# Changing a minibinder against bacterial RecX

The target is the bacterial regulatory protein RecX: MPSAYLHALRMLARRELSEAQVRQRLARKKHDLGAIDAAVARLRDERAIDDERVAEAIAHTEVSVKRRGKLRIRRQIEQAGITPATARRAIDAVFEAVDDEALLEASLAKRLRGRTRLADQKEFQRLYRYLISQGFESDRAIAALKRRHKR

The starting design is a 70-residue minibinder: MTYKELAEQILRQARRDIAAGDFGNVENEVRRAFLAAKNIDDPGDRARLRRETEAVQRRYRRDHAEALAQ

Structure prediction before any mutation:
Amino acid sequence: MPSAYLHALRMLARRELSEAQVRQRLARKKHDLGAIDAAVARLRDERAIDDERVAEAIAHTEVSVKRRGKLRIRRQIEQAGITPATARRAIDAVFEAVDDEALLEASLAKRLRGRTRLADQKEFQRLYRYLISQGFESDRAIAALKRRHKR
Amino acid sequence: MTYKELAEQILRQARRDIAAGDFGNVENEVRRAFLAAKNIDDPGDRARLRRETEAVQRRYRRDHAEALAQ
Repeated sequence: MPSAYLHALRMLARRELSEAQVRQRLARKKHDLGAIDAAVARLRDERAIDDERVAEAIAHTEVSVKRRGKLRIRRQIEQAGITPATARRAIDAVFEAVDDEALLEASLAKRLRGRTRLADQKEFQRLYRYLISQGFESDRAIAALKRRHKR
Repeated sequence: MTYKELAEQILRQARRDIAAGDFGNVENEVRRAFLAAKNIDDPGDRARLRRETEAVQRRYRRDHAEALAQ
């Protein structure tokens, strides 16, 4: 059986992983806890794993490609086994360059596909649920939709 | 799979990524190739793969900079 360190490098060569993901996969391969701890410590020191780099990559993709809000992005980072504190720092770092209102409007505009007004109250409710599911705050979602809804 | 084989595999992928203009993962690939090469037992192979990784890194930096300048 290869060492825990060699096994982890093989996994990382295929994709970026969080520390929790590396630990879980090494444990599944029956490496003992001491060997896993030593391998992870070495990988962290060498920057082969870096939870802040992983969290920032997730946040970057979710903002720039998918136009998602902070609440959803935080859940996705934590689902990778990254701590809330690291998730918060990564989101703060990425959002330093992001106009949060423009992001919400871009997400809404993408869904409306060129329309500027809502058709009816049912569409208001559907778009509200959509904006919440994308991770935007309720009060901001309501305000944006009210600007597009007459009566 | 040995450290030598791992370094060689990573470098093949990095060369393909650079040739395709797919630069997003190359820095991570170069980092991992250096780490794999560092652990090779044979001093000749270790030195050779370190030099090959340095060459891929230089090519990446040059090609990526040219792509950004456009």

The site centers on a RecX helix bearing Tyr5, Leu6, Leu9, Arg10, Leu12 and Ala13, with the charged Glu16, Arg42, Glu46 and Arg53 nearby. The binder meets it with its first two helices.

All structures here are computed, and every verdict on binding is a prediction rather than a measurement. Each mutant is compared with the parent, the best design so far.

## Y3L

Y3L ranks lower than the starting design. In binder helix 1, Tyr3 rests against RecX Tyr5 and Leu6. The smaller leucine contacts RecX Leu9 instead and the pose shifts, suggesting that the aromatic ring helps seat the helix.

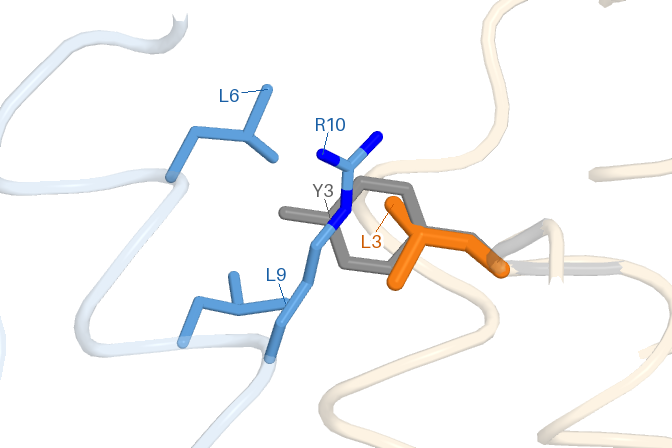
Y3L near RecX Leu6, Leu9 and Arg10, with the old binder overlaid on the new pose (old side chain gray, new orange, target residues blue). Each close-up shows one of several predicted models, with close polar atoms joined by dashes; a bond that most other predictions lack is treated as absent in the text.

## K38R

K38R is predicted to be neutral. Lys38, in binder helix 2, forms a salt bridge with RecX Glu46, which arginine only grazes. Binder Asn25 gains hydrogen bonds while Asn28 loses one, so the bridge may be dispensable or its loss offset.

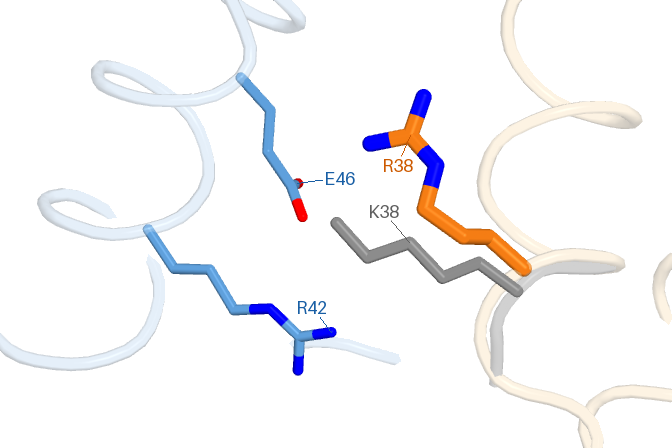
K38R beside RecX Arg42 and Glu46.

## Y3H and L35T

With Y3H and L35T, the mutant ranks far lower. Binder Tyr3 covers RecX Tyr5 and Leu6, while Leu35 in helix 2 lies against RecX Leu9 and Glu46. Both replacements are smaller and more polar, but the mutant has no reliable pose, and the blame cannot be divided.

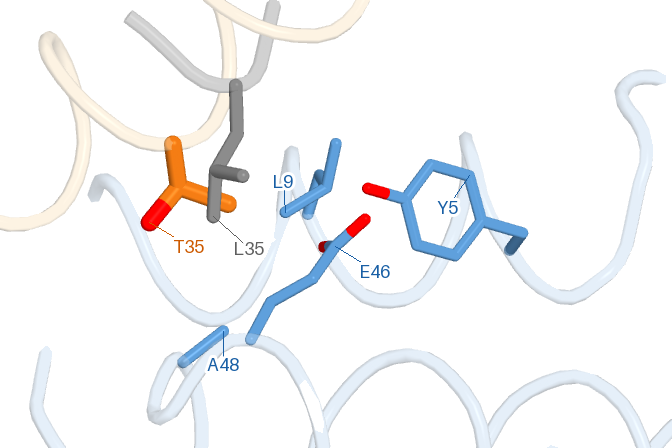
L35T with RecX Tyr5, Leu9, Glu46 and Ala48.

## E29M

The predicted effect of E29M is positive, and this mutant becomes the parent. Glu29, in binder helix 2, has no stable contact, and methionine only brushes RecX Ala13. Binder Asn25 gains hydrogen bonds to the backbone of RecX Ala13 and Arg14, while the Lys38 salt bridge disappears.

An uncharged side chain may suit the edge of this nonpolar patch. The contacts do not fully explain the gain, since the same Asn25 bonds appear in the neutral K38R mutant.

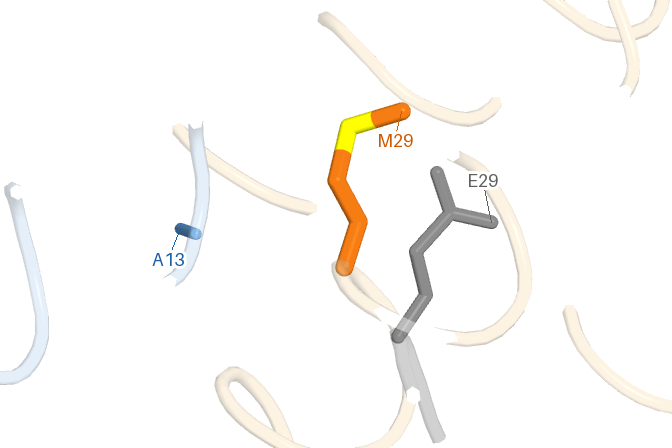
E29M next to RecX Ala13.

## T2D and M29Y

Together, T2D and M29Y are predicted to be deleterious. At the binder's N-terminus, the faint contact of position 2 moves from RecX Leu6 to Arg10. Tyr29, like methionine, just reaches RecX Ala13, but binder Asn25 loses its hydrogen bonds. The rigid ring may disturb that region, though either change could be responsible.

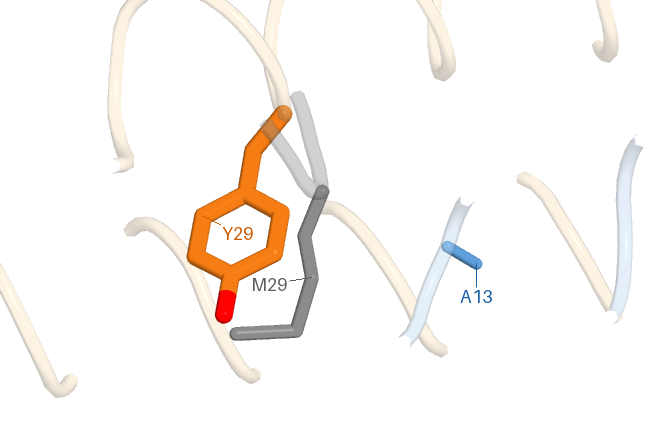
M29Y next to RecX Ala13.

## Y3W and R32F

The mutant carrying Y3W and R32F ranks level with the parent. Binder Trp3 keeps the tyrosine's contacts and adds RecX Leu9. In helix 2, Phe32 retains packing against RecX Leu12, Ala13 and Ala48 and also reaches Leu9. It gives up arginine's salt bridge to Glu16 and hydrogen bond to the Ala48 backbone, but escapes the like charge of Arg53. These gains and losses may cancel.

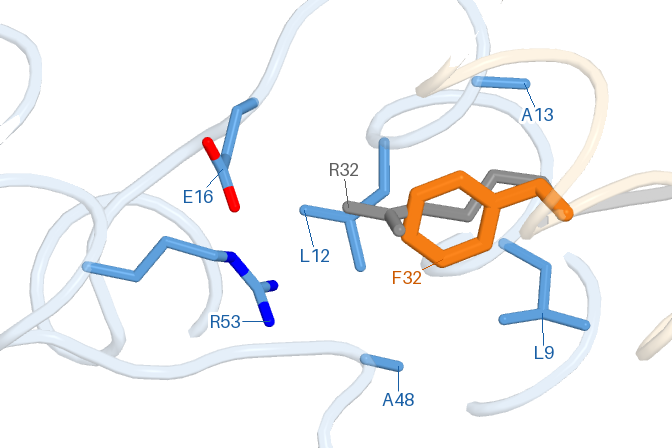
R32F among RecX Leu9, Leu12, Ala13, Glu16, Ala48 and Arg53.

## L6R and L35I

L6R with L35I has a strongly negative predicted effect. Leu6, in binder helix 1, normally packs against RecX Leu6, Leu9 and Arg10. The mutant adopts a different pose, with its Arg6 over by RecX Arg14 and Arg15, and its Ile35 against Leu9, Arg10 and Ala13. A charge on the nonpolar face could force this rearrangement, as could the altered branching at position 35.

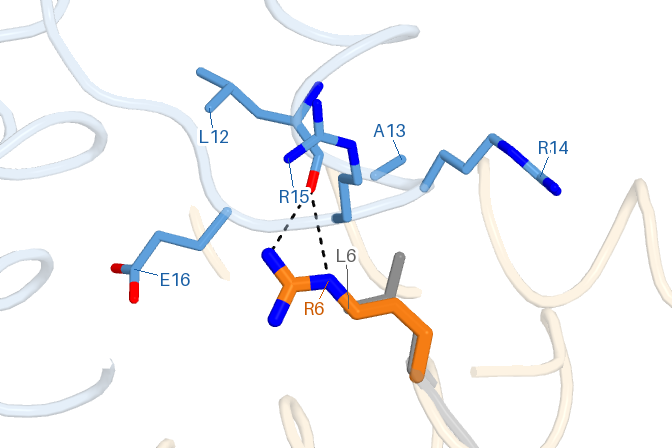
L6R near RecX Leu12, Ala13, Arg14, Arg15 and Glu16, with the old binder overlaid on the new pose.

## D42N

D42N leaves the ranking essentially unchanged. Neither aspartate nor asparagine in this binder loop makes lasting contact with RecX, so the charge seems unimportant to the interface.

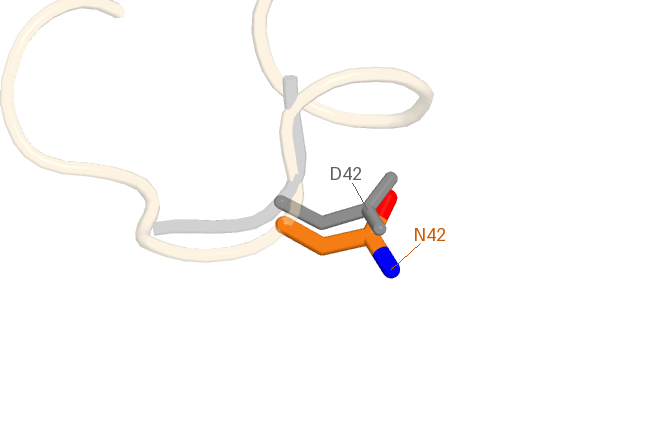
D42N, with no target residue close enough to draw.

## L35V

By the model, L35V is less likely to bind. Binder Leu35 spans RecX Leu9 and Glu46, whereas the shorter valine reaches only Leu9. Because this change comes alone and stays nonpolar, it suggests that leucine's reach and shape matter.

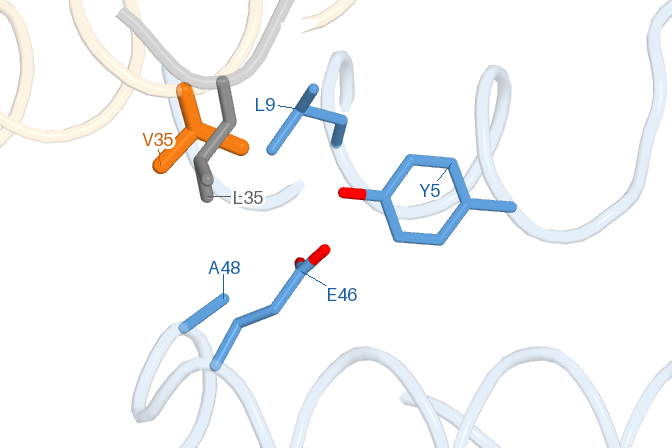
L35V with RecX Tyr5, Leu9, Glu46 and Ala48.

## R32I and Q57E

R32I with Q57E is predicted to be beneficial, and both changes join E29M in the new parent. Binder Ile32 packs against RecX Leu9, Leu12 and Ala13, shedding arginine's salt bridge to Glu16 along with its unfavorable closeness to Arg53. Binder Tyr3 now reaches RecX Leu9 too.

Position 57, in binder helix 3, has no stable contact before or after. A nonpolar side chain meeting a nonpolar patch is therefore the likelier explanation, although neither change is tested alone.

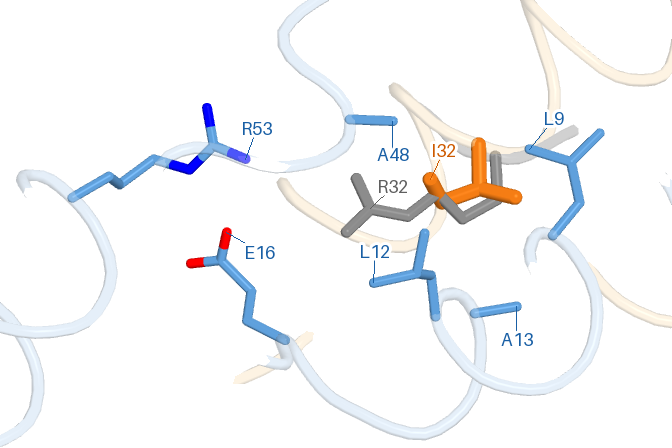
R32I among RecX Leu9, Leu12, Ala13, Glu16, Ala48 and Arg53.

## R31S and L35E

The R31S and L35E mutant ranks lower. In binder helix 2, Arg31 pairs with RecX Glu16 and lies against Arg53, and serine keeps neither contact. Binder Glu35 loses leucine's packing on RecX Leu9 and puts a negative charge beside Glu46. Repulsion and lost packing are both plausible costs.

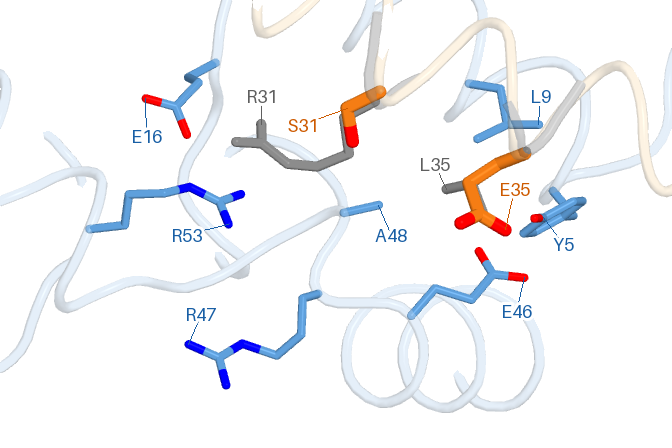
R31S and L35E with RecX Tyr5, Leu9, Glu16, Glu46, Arg47, Ala48 and Arg53.

## H64N

The predicted effect of H64N is negligible. This position in binder helix 3 makes no steady contact with RecX as either residue.

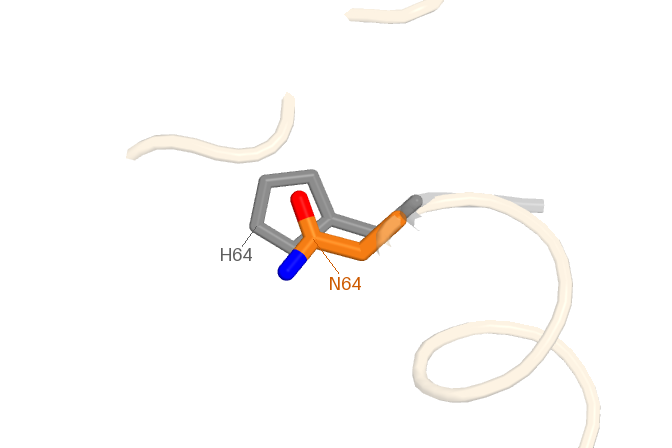
H64N, with no target residue near enough to show.

## A36G

A36G ranks about the same as the parent. Alanine and glycine at this spot in binder helix 2 both merely skim RecX Leu9, so the methyl group appears to add little.

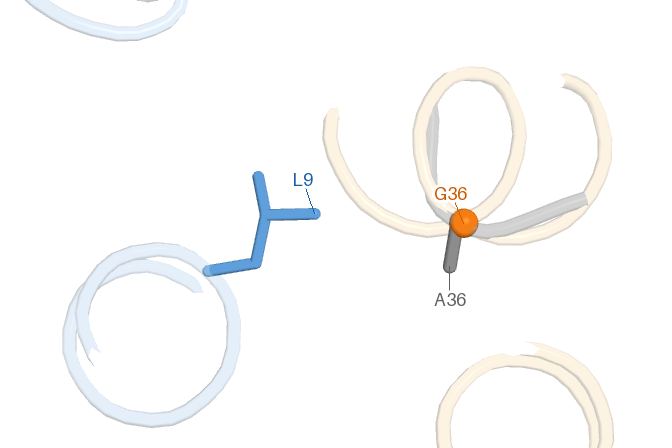
A36G beside RecX Leu9.

## M1G

By the model, M1G is about as likely to bind as the parent. The binder's terminal methionine leans on RecX Arg10, and glycine loses that contact, which seems to be peripheral.

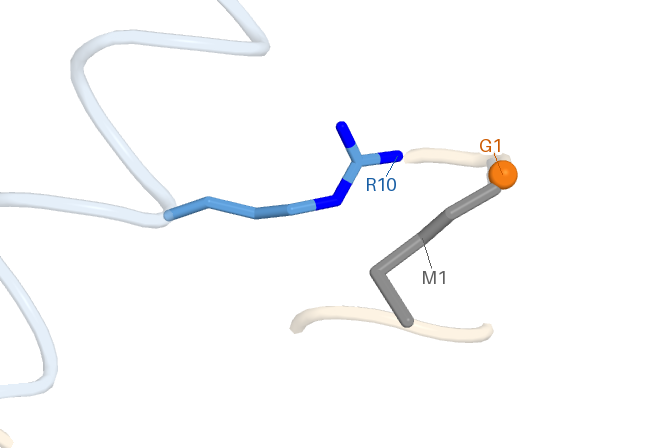
M1G beside RecX Arg10.

## R31M

R31M is predicted to be neutral. Binder Met31 contacts RecX Ala48, giving up both the salt bridge to Glu16 and the like-charge encounter with Arg53. Arginine is thus replaceable, which hints that L35E drives the earlier loss with R31S, though serine cannot pack as methionine does.

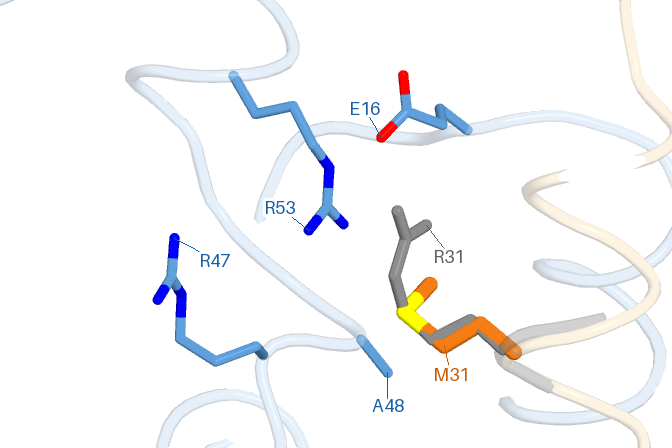
R31M with RecX Glu16, Arg47, Ala48 and Arg53.

## L6V

L6V makes no appreciable difference to the ranking. Binder Leu6 contacts RecX Leu9 and Arg10, while valine contacts RecX Leu6 and Arg10. Unlike position 35, this position apparently accepts a shorter nonpolar side chain.

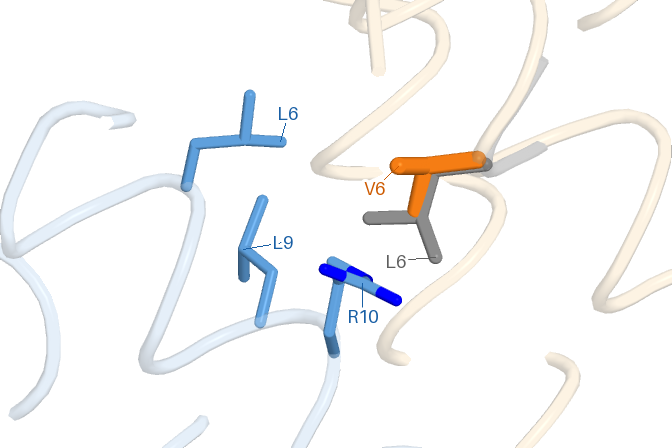
L6V with RecX Leu6, Leu9 and Arg10.

## N25E and I32K

For N25E with I32K, the predicted effect is negative. In the loop before binder helix 2, Glu25 loses asparagine's hydrogen bonds to the backbone of RecX Ala13 and Arg14. A carboxylate cannot donate such bonds as an amide can. Binder Lys32 keeps the nonpolar contacts and forms a salt bridge with RecX Glu16, but returns positive charge to the vicinity of Arg53. Either change could account for the drop.

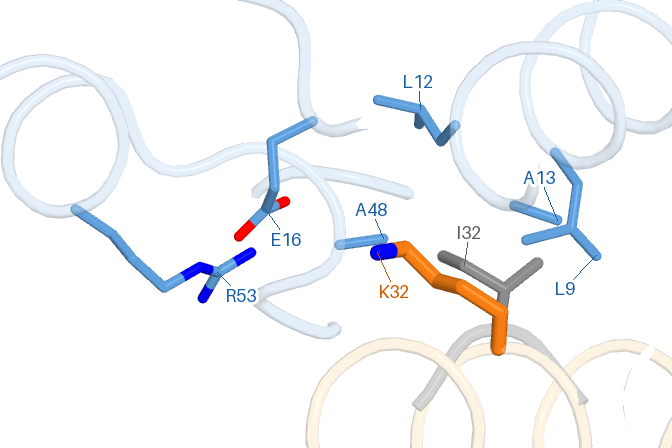
I32K among RecX Leu9, Leu12, Ala13, Glu16, Ala48 and Arg53.

## I10F and L35G

Combining I10F and L35G is predicted to be severely deleterious. Ile10, in binder helix 1, sits against RecX Ala13, where phenylalanine may be too bulky. Glycine removes the Leu35 side chain that covers RecX Leu9 and Glu46, and may loosen helix 2. With no dependable pose, these explanations remain conjecture.

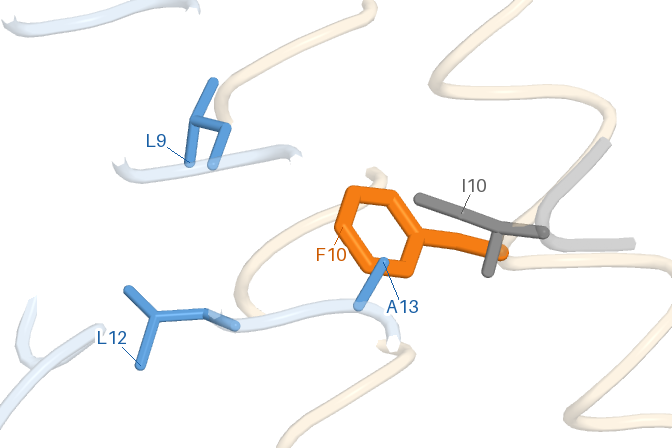
I10F with RecX Leu9, Leu12 and Ala13.

## What RecX wants from a binder

The best design carries E29M, R32I and Q57E: MTYKELAEQILRQARRDIAAGDFGNVENMVRIAFLAAKNIDDPGDRARLRRETEAVERRYRRDHAEALAQ

It ranks far higher than the start, and its interface is predicted with confidence.

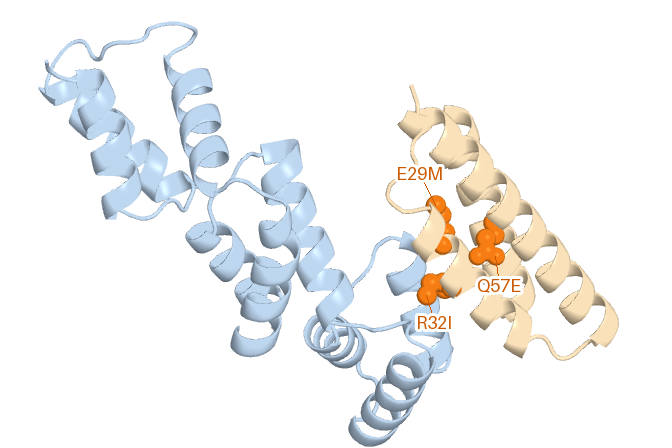
The final complex, with RecX pale blue, the binder pale orange and side chains that differ from the start as orange spheres.

The predictions favor nonpolar coverage of RecX Tyr5, Leu6, Leu9, Leu12 and Ala13, carried by binder positions 3, 6, 10, 32 and 35. Position 3 appears to want a large aromatic ring. Position 6 accepts leucine or valine, and the best design has isoleucine at 10 and 32. Leucine is favored at 35, since every mutant replacing it ranks lower, although only valine is tested alone.

At the rim, the model prefers methionine to glutamate at binder position 29, and the best design keeps Asn25 bonded to the RecX backbone. Binder positions 1, 31, 36, 38, 42 and 64 each tolerate a substitution, and the salt bridges from 31 and 38 appear dispensable.

The clearest things to avoid are shortening binder Leu35 and swapping Tyr3 for leucine. Paired changes also caution against charge at binder position 6, a negative residue facing RecX Glu46, and a positive residue at binder position 32, close to RecX Arg53.